The target is phosphohistidine phosphatase from Sulfuricurvum.

Target sequence: MHMKTLYLIRHAKSDRNDPSLSDYDRPLNKRGMNDAPLMGSILLKSGIHPDLILSSPALRAKTTAIAIAQALSYPTDSIRYDHALYASDVETILTLIRDVPVSVDTLFVFGHNPEFTECANLIMGGNIDNIPTCGVVAMRLKNDSWESIGENSAELRGFDFPKKHG

Starting nanobody, numbered sequentially: QVQLQESGGGLVQPGGSLRLSCAASGSISNILYLGWYRQDPGKGRELVALITFFGLTNYAGSVKGRFTISRDNAKNTVYLEMSSLKPEDTAVYYCNAIAAVNEYGNEYFWGQGTQVTVSS

The two are predicted to dock like this:
């Protein structure tokens, strides 16, 4: 049995946009720098291991993805970055997920709101108000097929975020 | 206040190598990221590489596999080892420190810049 589990992960808390830096280069703040490894350790203790990590290439998403990958002993040079996850929308996210190889059972995708909250709600038929920074939405695909992902195609398996732990 | 002192720039042939150094001093206990940005002629500054206080590295796609960032905590110094240099790498390289002011706010410090020129 090859269950397909999707983890949508919003980047950790970032600093407000400084006029001297582009939005793309906006870094994590101290809260975010602490939260990302925390959520990685929680995922590790739960026995969760991704087969593939996709991430927005924006610095705040990269830093979050690298911190969590390191906590899970996932090789950081194996993280795949896709610019389509930066300033994205639900249809773009679904298209990327549909192209994931059948050999991947557990997929992590790092990105941004509001599109990650919208995407999670569409996929699971839910009404989460907001995925907080460094929030993790775990969903199991009903048909165990990445190609079939779309509206009401998955069940919620967990929703976790830094404030629950501290 | 954080002070940053860069060194190691210069002129190099395509395919060559350089090592940049940046020594940090002053109020360094709150540094979250240390690293390097560069500014191409006629363009804005772009991220090259950063290293976090716990050693996590991050690279721009254009330099991954060719550049390596590292640090020596005893000397509070960050290094950028640049190899397989291309004319497109020609830029002023700025050392950068991003330090926490509080839990949510960051402050940004910059070195004076060091020129790297890769001859065509």
């Amino acid at each position: 049995m090859h269950m397909k589990t999707l983890y949508l992960i919003r980047h950790a808390k970032s600093d407000r946009n400084d006029p001297s830096l582009s939005d793309y280069d906006r870094p994590l703040n101290k809260r975010g720098m602490n939260d990302a490894p925390l959520m990685g350790s929680i995922l590790l203790k739960s026995g969760i291991h991704p087969d593939l990590i996709l991430s927005s290439p924006a610095l705040r998403a990269k830093t979050t993805a690298i911190a969590i990958a390191q906590a899970l002993s996932y090789p950081t040079d194996s993280i795949r970055y896709d610019h389509a996850l930066y300033a994205s929308d639900v249809e773009t996210i679904l298209t990327l997920i549909r192209d994931v190889p059948v050999s991947v059972d557990t997929l992590f995708v790092f990105g941004h709101n509001p599109e990650f909250t919208e995407c999670a709600n569409l996929i699971m038929g839910g009404n989460i108000d907001n995925i907080p920074t460094c929030g993790v939405v775990a969903m199991r695909l009903k048909n165990d097929s990445w190609e079939s992902i779309g509206e009401n195609s998955a069940e919620l398996r967990g929703f976790d975020f830094p404030k629950k732990h501290g | 206040q954080v002070q940053l002192q860069e060194s190691g720039g210069g002129l190099v042939q395509p395919g060559g190598s350089l090592r940049l150094s940046c020594a940090a001093s002053g109020s360094i206990s709150n540094i979250l990221y240390l690293g390097w940005y560069r500014q191409d002629p006629g363009k804005g500054r772009e991220l090259v590489a950063l290293i976090t206080f716990f050693g996590l590295t991050n690279y721009a796609g254009s330099v991954k596999g060719r550049f390596t960032i590292s640090r020596d905590n005893a000397k509070n110094t960050v290094y950028l080892e640049m190899s397989s240099l291309k004319p497109e790498d020609t830029a002023v390289y700025y050392c950068n420190a991003i330090a926490a002011v509080n839990e949510y706010g960051n402050e940004y410090f910059w070195g004076q810049g060091t020129q790297v020129t890769v001859s065509s």

Every structure and binding effect described here is computed, and none has been measured.

What does L56H+E103L do to the starting nanobody? The variant is inferior by the score. In CDR2, H56 trades contact with target A67 for packing and a hydrogen bond with Q70. In CDR3, L103 keeps a backbone hydrogen bond to target R31 but loses the one to K30, along with glutamate's salt bridge to R31. Giving up that charge pair is a plausible cost.

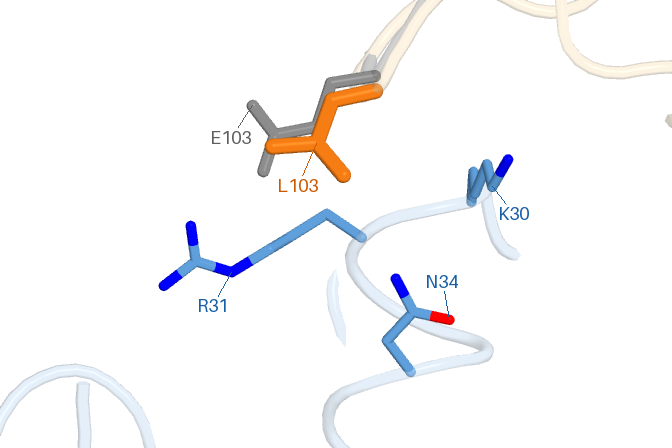
E103L beside target K30, R31 and N34, with the old side chain gray, the new one orange and target residues blue. These views use one predicted model apiece and draw its polar contacts as dashes; the discussion ignores those that don't recur across predictions.

How does F53K+N58G+A100H fare? It scores far below the starting design, with no reliable placement on the target. Originally, binder F53 grazes target M33, N58 rests on K62 and I66, and A100 meets K30. Glycine removes a packing side chain and histidine may crowd K30, but their effects cannot be separated.

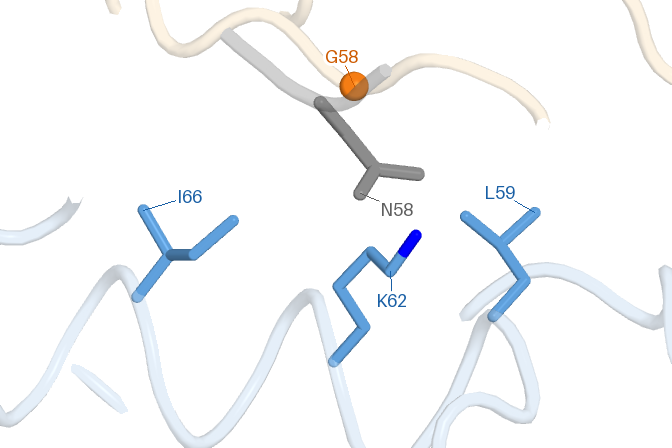
N58G with target L59, K62 and I66.

What about L32D+Y33F+Y108L? This is predicted to destabilize the complex greatly, and its binding mode is uncertain. Aspartate puts a charge where binder L32 lies against target N29, K30 and M33. The other changes remove the tyrosine hydroxyls, from binder positions that hydrogen-bond to the target's T63 and L28 backbone (Y33) and to its D15 (Y108).

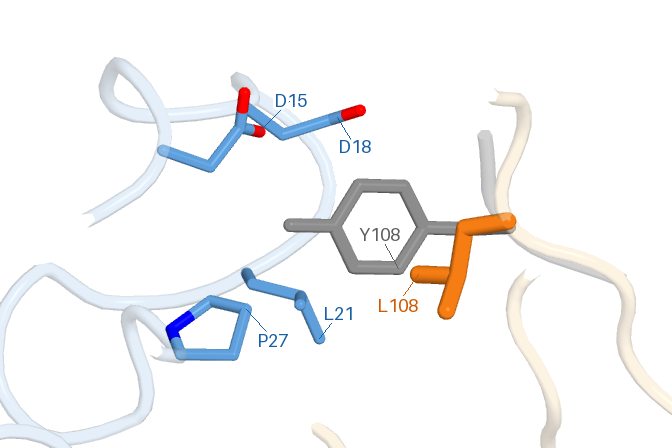
Y108L, laid onto the earlier design's pose, with target D15, D18, L21 and P27.

Where does I28T+F54W+L56H land? It scores above the starting design and becomes the incumbent. Binder F54 packs only on target M33, whereas the larger W54 also reaches P37, T63 and A67. H56 again hydrogen-bonds to target Q70, and position 28 has no consistent contact before or after. Tryptophan's broader coverage of this helical surface is the likeliest benefit, though it is not tested alone.

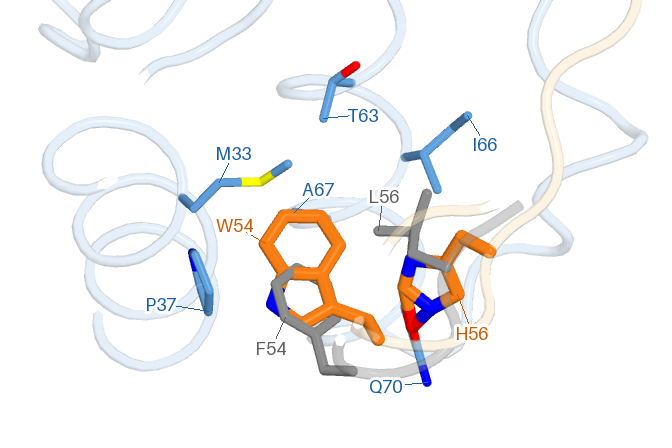
F54W and L56H with target M33, P37, T63, I66, A67 and Q70.

What happens with Y33V+I98L? The variant falls far below the incumbent in score and yields no dependable pose. Binder Y33, in CDR1, lies against target P27, M33, L59 and T63, and valine can supply neither its reach nor its hydrogen bonds. Leucine also reshapes the side chain that meets target P27 from position 98.

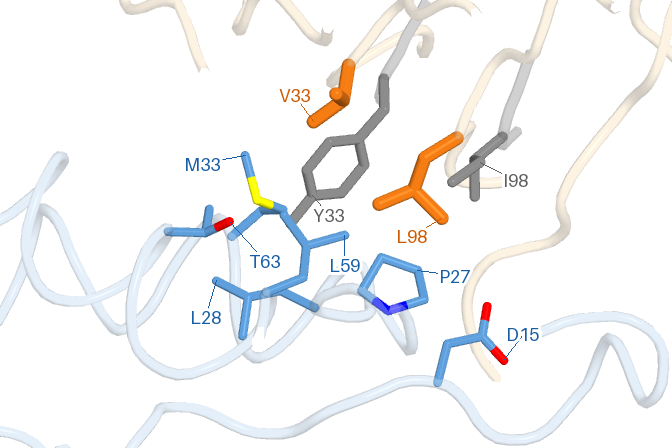
Y33V and I98L with target D15, P27, L28, M33, L59 and T63.

How does CDR3 respond to I98F+Y104D+N106S? The result is far inferior by the score, with the pose unresolved. In the incumbent, binder Y104 packs on target K13 and R31, while N106 hydrogen-bonds to D15 and the L28 backbone. Shortening both may weaken the loop's hold, and phenylalanine may be too bulky beside target P27.

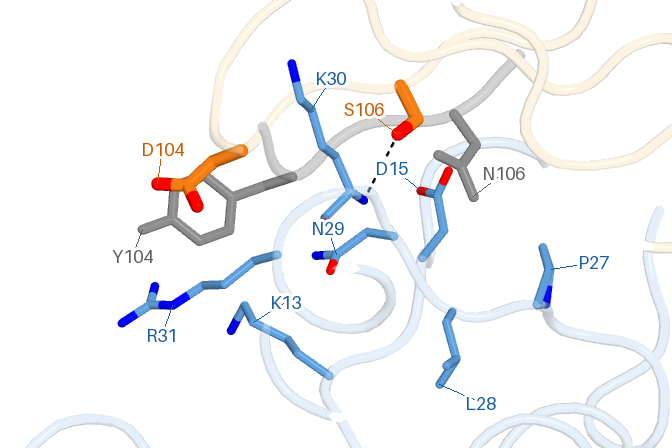
N106S and Y104D with target K13, D15, P27, L28, N29, K30 and R31.

What comes of Y33F+N102M? A large destabilization is predicted, and no trustworthy pose emerges. Binder N102 only brushes target K30, so suspicion falls on position 33. Phenylalanine keeps the ring but lacks the hydroxyl that bonds to target L28 and T63, although methionine could share the blame.

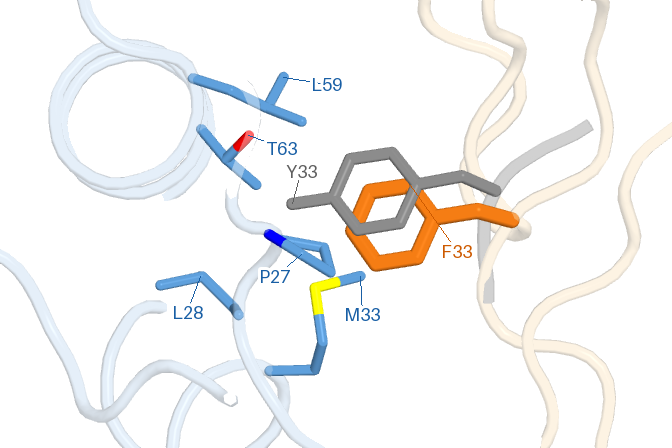
Y33F with target P27, L28, M33, L59 and T63.

And G105S+N106K? This pair scores far below the incumbent and cannot be placed with confidence. Binder G105 hardly touches target D15. Lysine might seem a natural partner for that aspartate, but it probably cannot reproduce the compact asparagine's fit between target D15 and the L28 backbone.

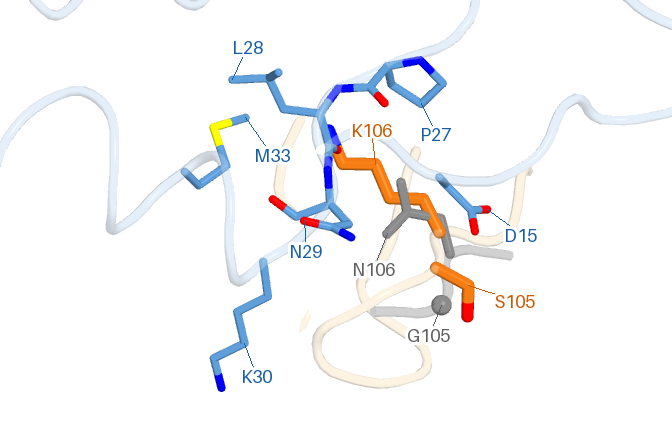
N106K and G105S, laid onto the earlier design's pose, with target D15, P27, L28, N29, K30 and M33.

What is the effect of T57A+G105N? The variant is superior by the score, so both changes join the incumbent. Binder A57 grazes target I66 just as threonine does, and N105 adds a faint touch on target R16 to the one on D15. These marginal contacts do not explain the gain.

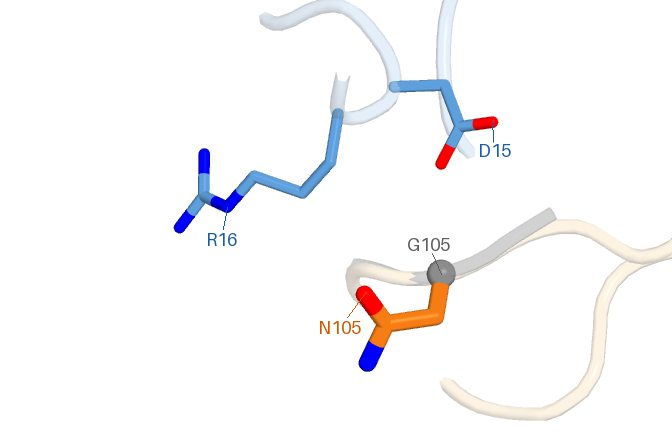
G105N with target D15 and R16.

How does N58G+N102F compare? It is predicted to destabilize the complex substantially. Binder G58 loses asparagine's packing on target L59 and K62, while F102 still only skims K30. The lost packing is the more visible cause, suggesting that position 58 needs a side chain.

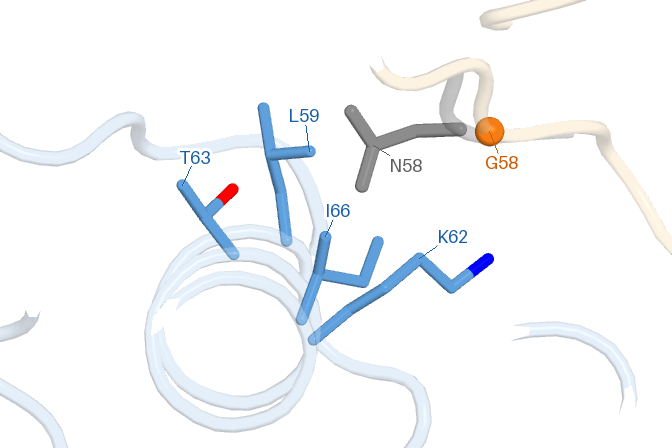
N58G with target L59, K62, T63 and I66.

What does Y33F+Y104D do? Its score is far below the incumbent's. Binder F33 still packs on target P27 and M33, but loses L59, T63 and both hydrogen bonds. D104 gives up tyrosine's packing on target K13 and R31 and forms a salt bridge to R31, while binder E103 loses its own. The charge pair thus moves, with no apparent compensation for the lost contacts.

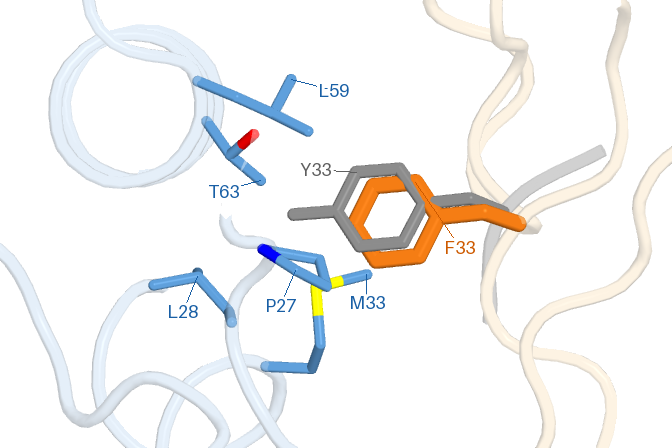
Y33F with target P27, L28, M33, L59 and T63.

Where does Y33R+W54F stand? It is far inferior by the score, with no convincing pose. Arginine brings a flexible, charged chain to the largely nonpolar site around target P27, M33 and L59. Returning to F54 presumably also surrenders tryptophan's reach to target P37, T63 and A67.

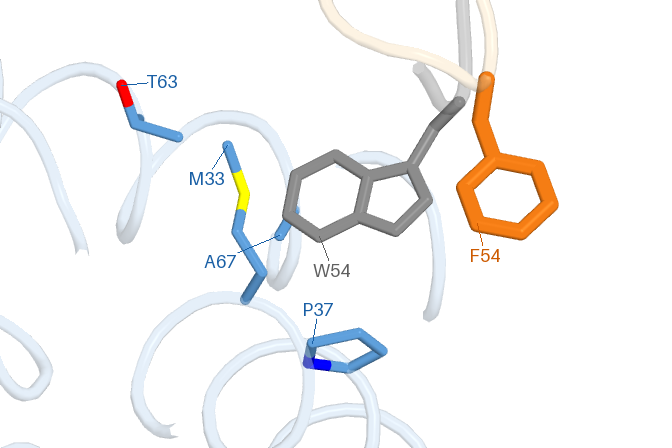
W54F, laid onto the earlier design's pose, with target M33, P37, T63 and A67.

What about N30D+Y33F+Y104D? This variant scores below the incumbent, though by less than Y33F+Y104D does. The same hydrogen bonds vanish at binder position 33, and the salt bridge to target R31 again shifts to D104. Binder position 30 makes no lasting contact as either residue, so the contacts leave the milder loss unexplained.

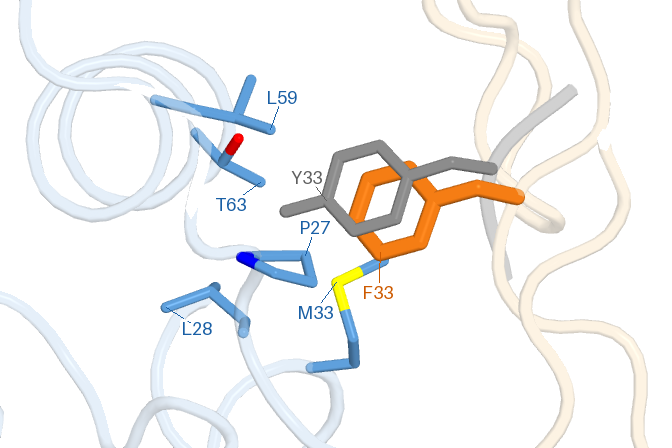
Y33F with target P27, L28, M33, L59 and T63.

How does L32M+Y33D+Y104T turn out? The complex is predicted to be greatly destabilized, and its geometry is uncertain. Methionine keeps binder position 32 hydrophobic, but aspartate puts a short, charged group where a ring covers target P27 and M33. Threonine is probably too small to replace Y104 against target K13 and R31.

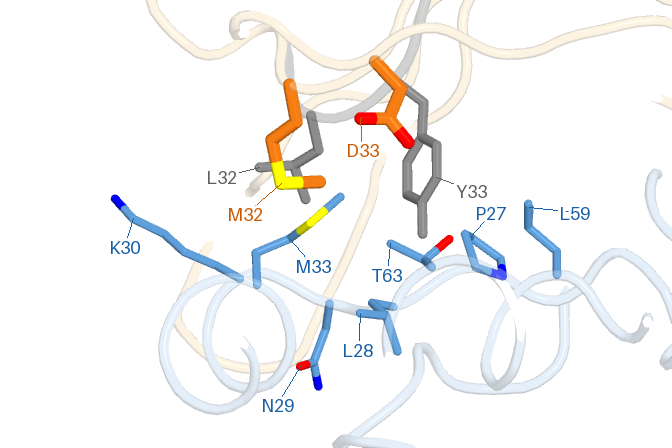
Y33D and L32M, laid onto the earlier design's pose, with target P27, L28, N29, K30, M33, L59 and T63.

What follows from Y33L+N102F? The variant scores far below the incumbent, without a credible pose. Leucine is hydrophobic but cannot hydrogen-bond to target L28 or T63 through its side chain. F102, replacing a residue that scarcely meets target K30, also appears in an earlier low scorer and may contribute.

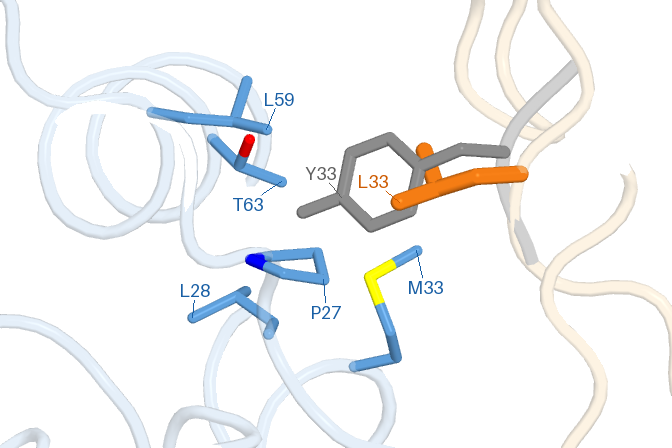
Y33L with target P27, L28, M33, L59 and T63.

How does W54K+N58M+I98L perform? It is far inferior by the score, and its placement is unreliable. Lysine lacks the broad ring that covers target M33, P37, T63 and A67. The other changes alter side chains packed on target L59 and K62 (position 58) and P27 (position 98), so no single cause stands out.

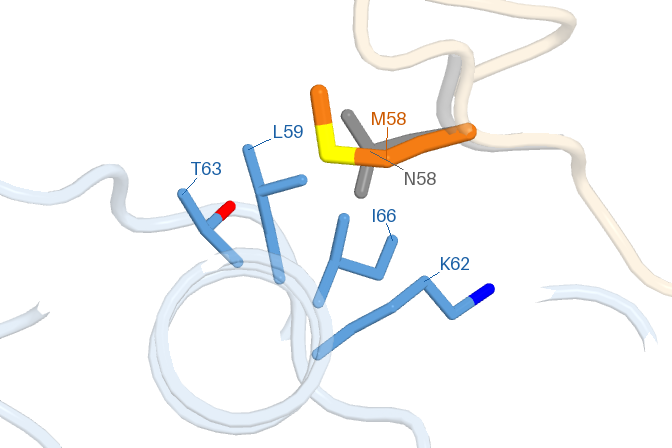
N58M, laid onto the earlier design's pose, with target L59, K62, T63 and I66.

The best design overall carries I28T+F54W+L56H+T57A+G105N. It scores far above the start, and its predicted interface is moderately confident.

Final sequence: QVQLQESGGGLVQPGGSLRLSCAASGSTSNILYLGWYRQDPGKGRELVALITFWGHANYAGSVKGRFTISRDNAKNTVYLEMSSLKPEDTAVYYCNAIAAVNEYNNEYFWGQGTQVTVSS

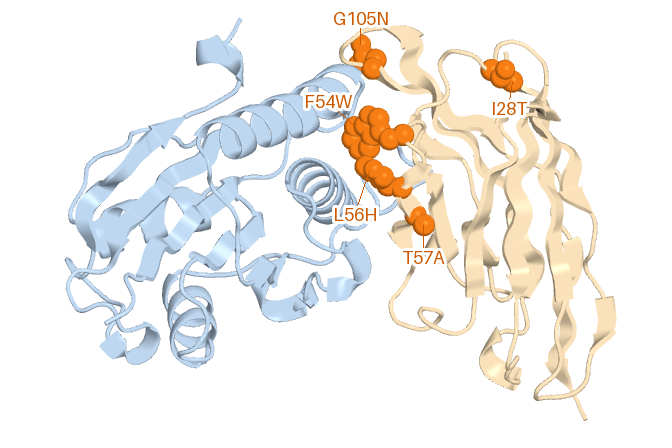
The whole final complex, with the target pale blue, the binder pale orange and side chains that differ from the start as orange spheres.

Against this target, the predictions favor tyrosine at binder position 33, with its ring on target P27, M33 and L59 and hydrogen bonds to T63 and the L28 backbone. Every variant replacing it scores lower, though always alongside other changes. Nearby, they favor hydrophobic L32 and a broad aromatic, W54, on the target's helices. N58 packs on target L59 and K62, and H56 is compatible with I66 and Q70, although its hydrogen bond does not persist in the final model.

In CDR3, the favored pattern is I98 on target P27, acidic E103 paired with R31, aromatic Y104 against K13 and R31, and hydrogen bonds to D15 from N106 and Y108. Framework Y37 and W110 cover target L21 but are never varied. The predictions argue against shrinking the contact aromatics, stripping position 58 to glycine, putting charges on the patch around target M33, or trading packing and hydrogen bonds for a hoped-for salt bridge.